# Variants of a minibinder against the SPOC domain of human SPOCD1

The target was the SPOC domain of human SPOC domain-containing protein 1. Its site comprised strands available for backbone pairing, flanked by helices bearing hydrophobic and charged side chains. All structures and binding outcomes described here were computed, and none was measured.

Target sequence: WEGVLDMFSIKRFRARAQLVSGHSCRLVQALPTVIRSAGCIPSNIVWDLLASICPAKAKDVCVVRLCPHGARDTQNCRLLYSYLNDRQRHGLASVEHMGMVLLP

Starting binder, 91 residues: MSVDEIRRAVRELRSEDSIIAILISPKAFVEAMKPILIRAYKEAGNERYYRFLKTHPVTVKSLVPFALAIFDPSPEEERAAEAVIRRAEAQ

Predicted complex (target, then binder):
Amino acid sequence: WEGVLDMFSIKRFRARAQLVSGHSCRLVQALPTVIRSAGCIPSNIVWDLLASICPAKAKDVCVVRLCPHGARDTQNCRLLYSYLNDRQRHGLASVEHMGMVLLP
Amino acid sequence: MSVDEIRRAVRELRSEDSIIAILISPKAFVEAMKPILIRAYKEAGNERYYRFLKTHPVTVKSLVPFALAIFDPSPEEERAAEAVIRRAEAQ
């Protein structure tokens, strides 16, 4: 996947998805060209969610690394990283009927 | 993949030069998130939202507003969750 991250009030930037885990890219292929986040939830809620899904539904989860394309994109990625890192929260969105969680 | 493997991957890949995203299929998200939110709203004493989540079909798109509204929401997040209930009650 290649596209644009348009997150919260952070300046949008171009990124690529690098598969970290899983043998299926079906969820990655369903991603839209522009990804928008809905908001944030506490990190413990995210881990409770993942613990409830795994291991029984492991093929329903895909972990990717969103890497910025160029130097300007890297600057905006660092702003998003700082936003998520400073809040002890993780991003949560509905993206093309999927759930998406964003972590620093 | 286990939750422990995800924790390790997140820790090892933590970098200001990338963001980790976890994608979850629609059915798995709803089945896992719905009980979490039902419990949270019951504990918060919000009987109306608790009862709505227990009695109505939900999707990822409709659940996300409830998740955002229970955990220190902005005014917009509160309005979004209320709007989901109002649309359902109007039908």

The binder's strand, residues 19–24, paired with target strands on both sides, while its helices and loops covered the surrounding surface. Each round modified the template, meaning the best design up to that point.

## Round 1: V3A and I20T

Predicted binding after V3A and I20T was slightly worse than that of the template. In the binder's first helix, alanine retained target L50 and A51 but no longer reached W47. In the strand, threonine kept the backbone hydrogen bond to target L103 but lost packing against R65. Reduced hydrophobic surface may explain the small cost.

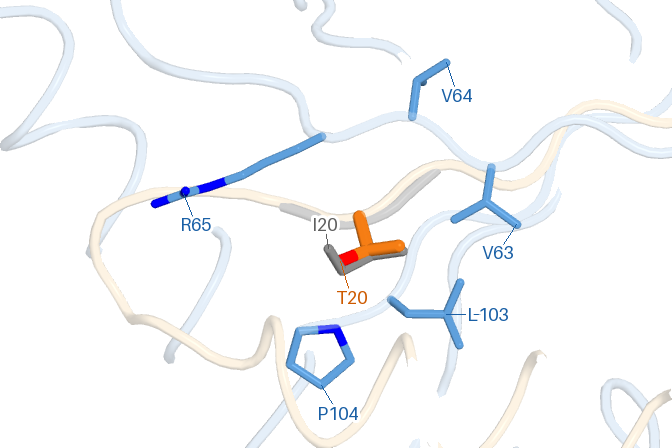
Binder I20T beside target R65 and L103, with the old side chain gray, the new one orange and target residues blue. Only one of the repeated predictions is pictured each time, with dashes for its possible hydrogen bonds; the description keeps to bonds found in a majority of the models.

## Round 2: R14S, I20V, L68F and D72N

The binder was modified through R14S, I20V, L68F and D72N, and its predicted affinity held steady. Loop residue 14 exchanged hydrogen bonds to target Y81 and N85 for one to the L103 backbone. Valine lost the side-chain packing at position 20, and asparagine gave up a salt bridge to target R89. In the fourth helix, the larger phenylalanine added target I41, possibly offsetting these losses.

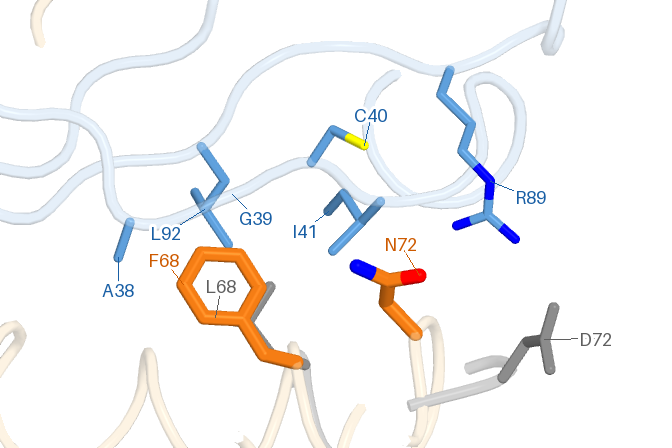
Binder L68F and D72N near target C40, I41, R89 and L92.

## Round 3: E16Y and K61N

Here E16Y and K61N lowered predicted binding. Tyrosine, in the loop before the strand, stayed against target Y81 but could not reproduce glutamate's salt bridge to R78. That loss may have outweighed asparagine's new hydrogen bonds from the fourth helix to target S94 and H97, although neither replacement was tried alone.

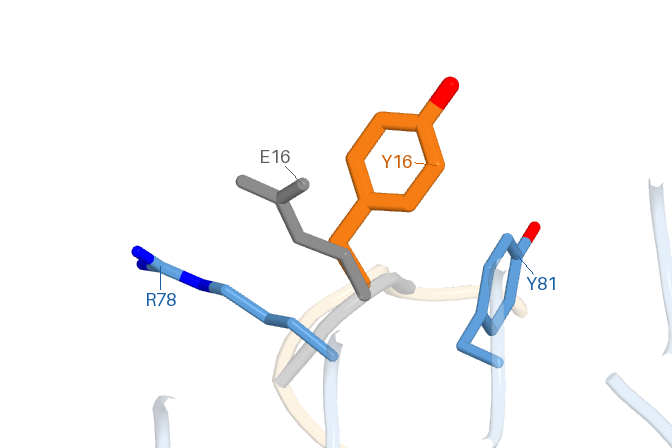
Binder E16Y beside target R78 and Y81.

## Round 4: V3A and K61E

V3A and K61E appeared to have no effect on modelled binding. Alanine again lost target W47. Whereas lysine had only grazed target S94, glutamate hydrogen-bonded to the backbone and side chain of H97, without a net benefit for the pair.

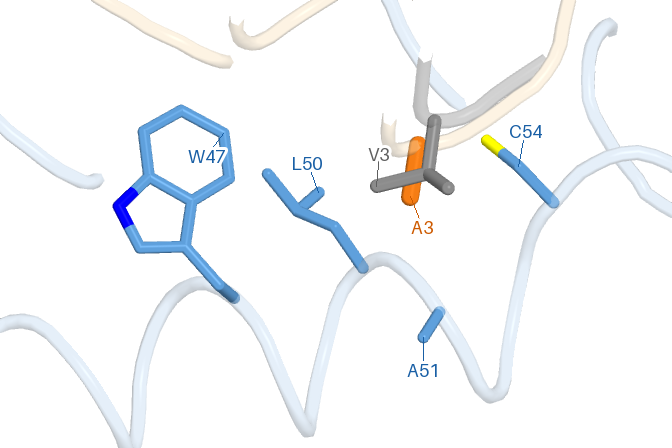
Binder V3A near target W47, L50 and A51.

## Round 5: S2T and K61E

With S2T and K61E, expected binding was on par with that of the template. Near the binder's amino terminus, threonine, like serine, merely brushed target C54. Glutamate again bonded to target H97, while binder I20 lost its side-chain packing.

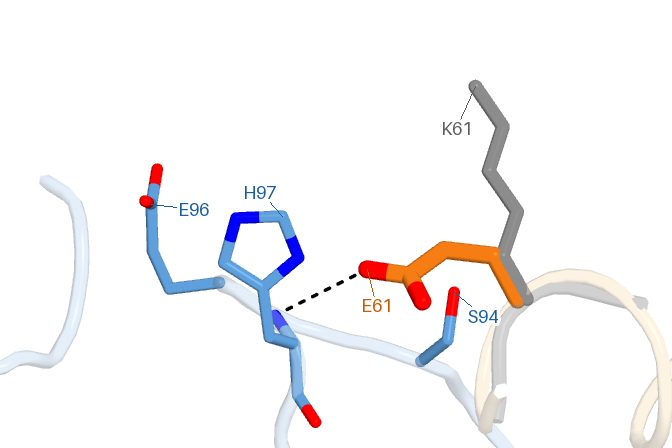
Binder K61E beside target S94, E96 and H97.

## Round 6: V60P, D72N, S74D and R87E

The binder received V60P, D72N, S74D and R87E, and its computed affinity stayed level. Proline in the fourth helix retained target H97 and M98 but lost S94. Asparagine traded the salt bridge with target R89 for a hydrogen bond to the C40 backbone. Binder positions 74 and 87 made no persistent target contact before or after.

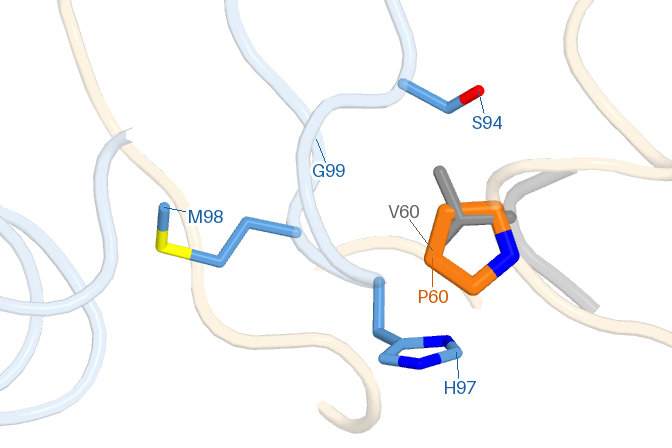
Binder V60P near target S94, H97 and M98.

## Round 7: I20T

Alone, I20T kept predicted binding steady. Packing against target R65 and L103 disappeared, but the backbone bond to L103 survived. Threonine is β-branched like isoleucine and suits a strand, so pairing may have mattered more here than hydrophobic contact.

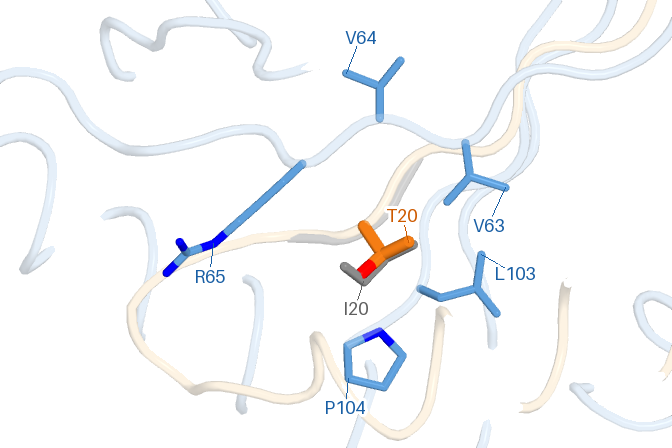
Binder I20T with target V63, R65 and L103.

## Round 8: V3Y, S18D, I22F and V64W

Together, V3Y, S18D, I22F and V64W appeared to impair modelled binding. Tyrosine hydrogen-bonded to target W47 but left L50 and A51, and aspartate formed a salt bridge with target R65. Phenylalanine kept isoleucine's partners, while tryptophan exchanged target S94 for A38. Three added aromatic side chains may have crowded the interface, though no single cause was isolated.

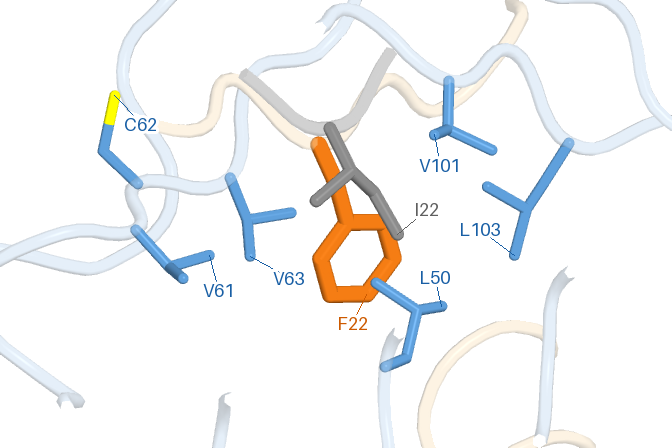
Binder I22F among target L50, V63, V101 and L103.

## Round 9: R7L and L23M

After R7L and L23M, predicted binding was worse than that of the template. Leucine added target L50 to its W47 contact, and methionine in the strand reached more of the hydrophobic pocket around target L27, V28 and L31. However, binder V3 lost its original packing partners, suggesting an unfavorable shift of the first helix.

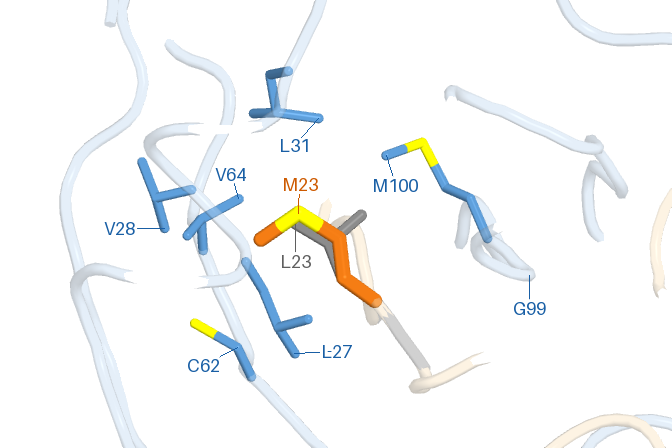
Binder L23M among target L27, V28, L31 and M100.

## Round 10: V3F, R7I, I19F and I22F

The binder was altered through V3F, R7I, I19F and I22F, and its expected affinity fell. Both strand phenylalanines gained neighbors, including target P104 for position 19 and V101 for position 22. Binder I7 retained target W47, but binder residues 3 and 6 lost it. The added bulk may have disturbed the seating of the first helix.

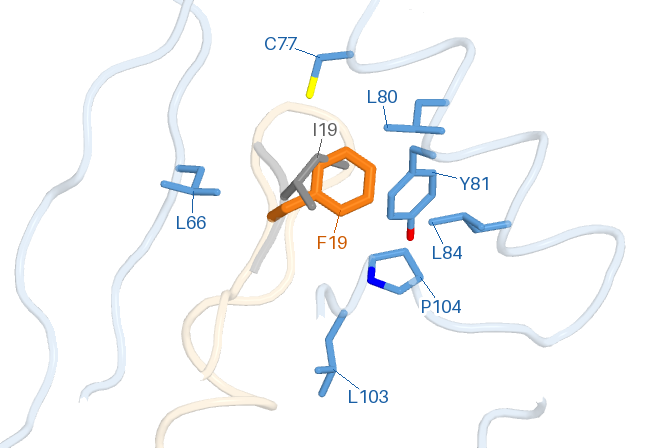
Binder I19F among target C77, L80, Y81 and L84.

## Round 11: R14W, I19F, I20L and M33V

Here R14W, I19F, I20L and M33V weakened computed binding. Tryptophan lost arginine's hydrogen bonds to target Y81 and N85, and nearby binder E16 lost its salt bridge. Phenylalanine again reached target P104, leucine preserved the contacts at position 20, and valine still met target L49. Disruption of the loop's polar contacts was a plausible cause.

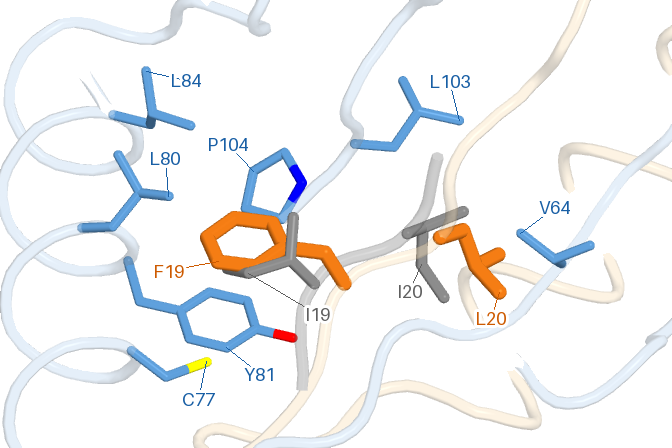
Binder I19F and I20L near target Y81, L103 and P104.

## Round 12: D17Y

D17Y appeared to leave predicted binding unchanged. This loop residue gave up its salt bridge to target R78 and instead lay against T74 and R78. Aromatic packing may have compensated, particularly as binder E16 still supplied a countercharge.

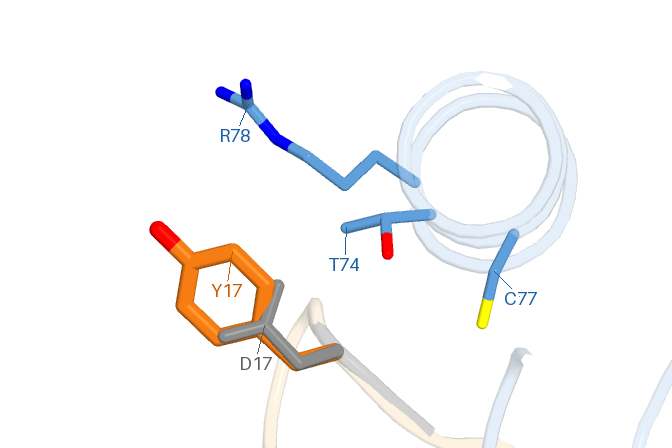
Binder D17Y beside target T74, C77 and R78.

## Round 13: S2T, V3A, I20T and E77H

Predicted binding after S2T, V3A, I20T and E77H was better than that of the template, until then still the starting design. All four were carried forward. In the fifth helix, histidine hydrogen-bonded to the backbone of target A38, which glutamate had scarcely contacted, and binder D72 gained a bond to the target C40 backbone.

Binder T2 remained peripheral, A3 moved onto target C54, and binder T20 kept only its backbone pairing. Since V3A with I20T had been slightly unfavorable, the new hydrogen bonds offered a possible explanation, but E77H was never isolated.

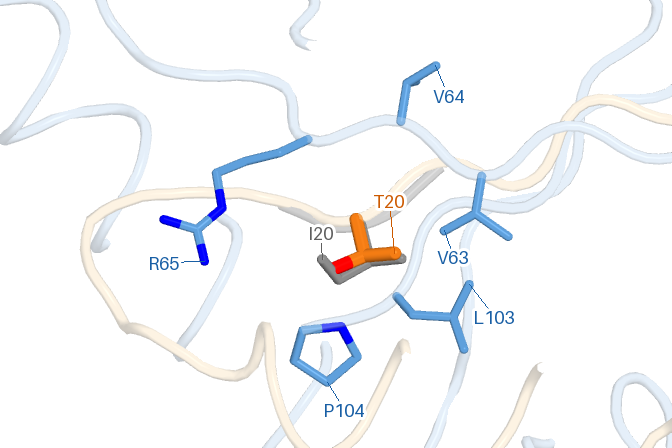
Binder I20T near target V64, R65 and L103.

## Round 14: K61E

The new template was modified through K61E, and its modelled affinity held steady. Glutamate once more replaced a marginal contact with target S94 by hydrogen bonds to H97. Such bonds may only have repaid the cost of removing water from the polar groups.

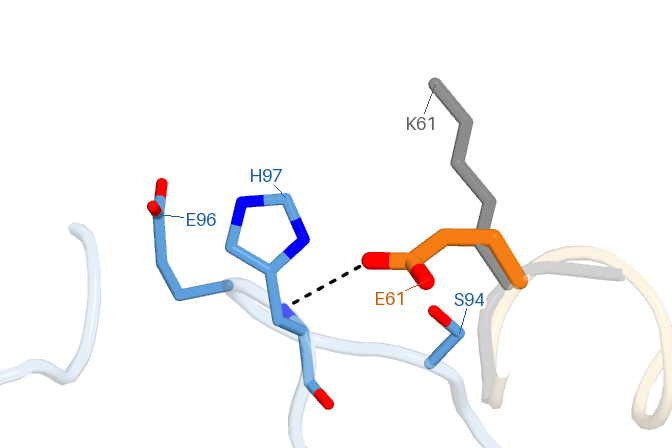
Binder K61E with target S94 and H97.

## Round 15: D17A and S18F

Here D17A and S18F reduced expected binding. Alanine removed a salt bridge to target R78 without the packing that tyrosine had offered in round 12. Phenylalanine kept target R65 and added C67, while binder E16 lost packing on target R78. A looser hold on that arginine may have contributed.

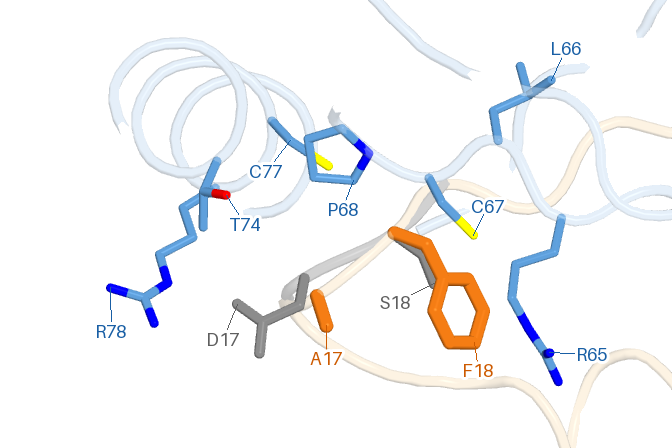
Binder S18F and D17A near target R65, C67 and R78.

## Round 16: A44K and K61E

A44K with K61E appeared to improve predicted binding, and both entered the template. Glutamate made its usual bonds to target H97, while position 44, in the second helix, had no lasting target contact as either residue. Comparison with round 14 implicated A44K, alone or in combination, but the contacts did not explain why.

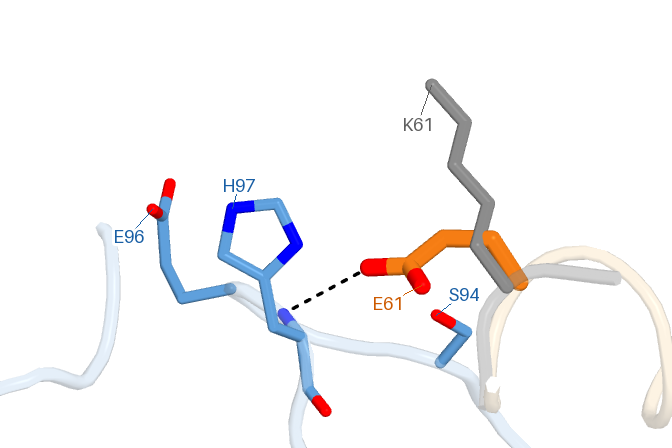
Binder K61E near target S94, E96 and H97.

## Round 17: V60P

Computed binding after V60P was worse than that of the template. Proline again retained target H97 and M98 and lost S94. Its rigid backbone may have been less compatible with this template, which carried the adjacent E61, or other replacements may have masked its cost in round 6.

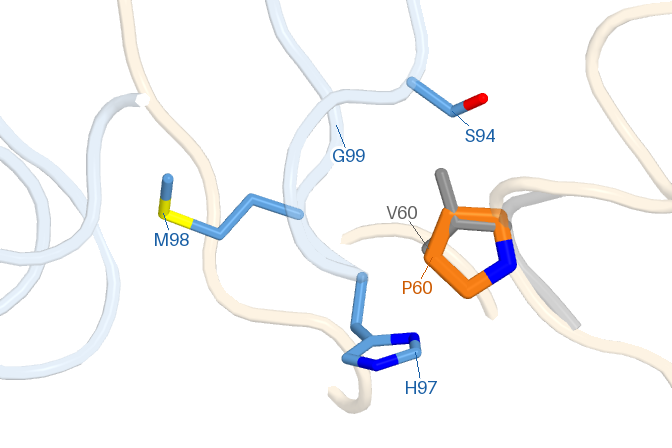
Binder V60P beside target S94, H97 and M98.

## Round 18: A9L

The binder received A9L, and its predicted affinity rose, so the replacement was kept. Alanine in the first helix had made no stable target contact, whereas leucine reached target V20 and V63. Binder L13 also gained target R65. The longer aliphatic side chain probably covered a hydrophobic patch beyond alanine's reach.

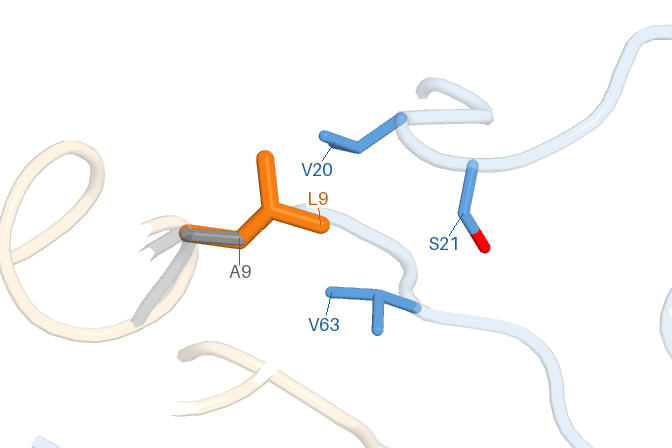
Binder A9L beside target V20, S21 and V63.

## The resulting design and the target's preferences

The best design combined S2T, V3A, A9L, I20T, A44K, K61E and E77H. It was predicted to bind far better than the start, with a confidently modelled interface.

Final sequence: MTADEIRRLVRELRSEDSITAILISPKAFVEAMKPILIRAYKEKGNERYYRFLKTHPVTVESLVPFALAIFDPSPEHERAAEAVIRRAEAQ

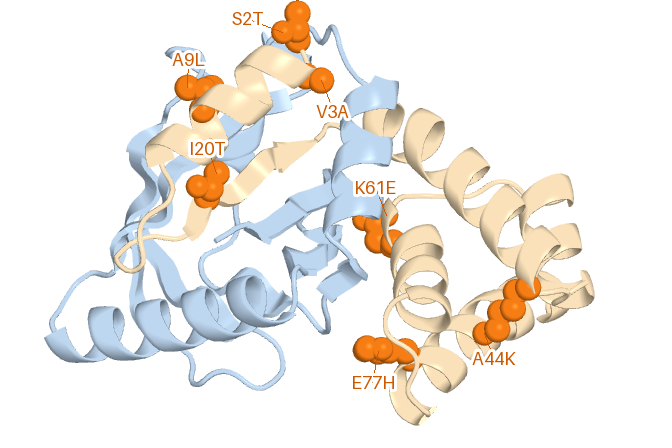
The final complex, with the target pale blue, the binder pale orange and side chains differing from the start as orange spheres.

The predictions favored a binder strand paired on both edges, with aliphatic I19, I22 and L23 against hydrophobic target surfaces, while position 20 tolerated threonine or valine. Nonpolar binder residues extended the interface along the helices, among them I6, F29, V60, V64, L68 and F71. Leucine at position 9 was the only replacement that helped when made singly.

Among polar contacts, the favored design kept acidic E16 and D17 facing target R78, although tyrosine could serve at 17. Binder E61, D72 and H77 hydrogen-bonded to target H97, C40 and A38 respectively, with E61 joining an improvement only alongside K44. The predictions argued against proline at binder position 60 in the later template, and against combinations that put phenylalanine at 19 or 22, paired L7 with M23, or removed a salt bridge to target R78 without replacing the contact.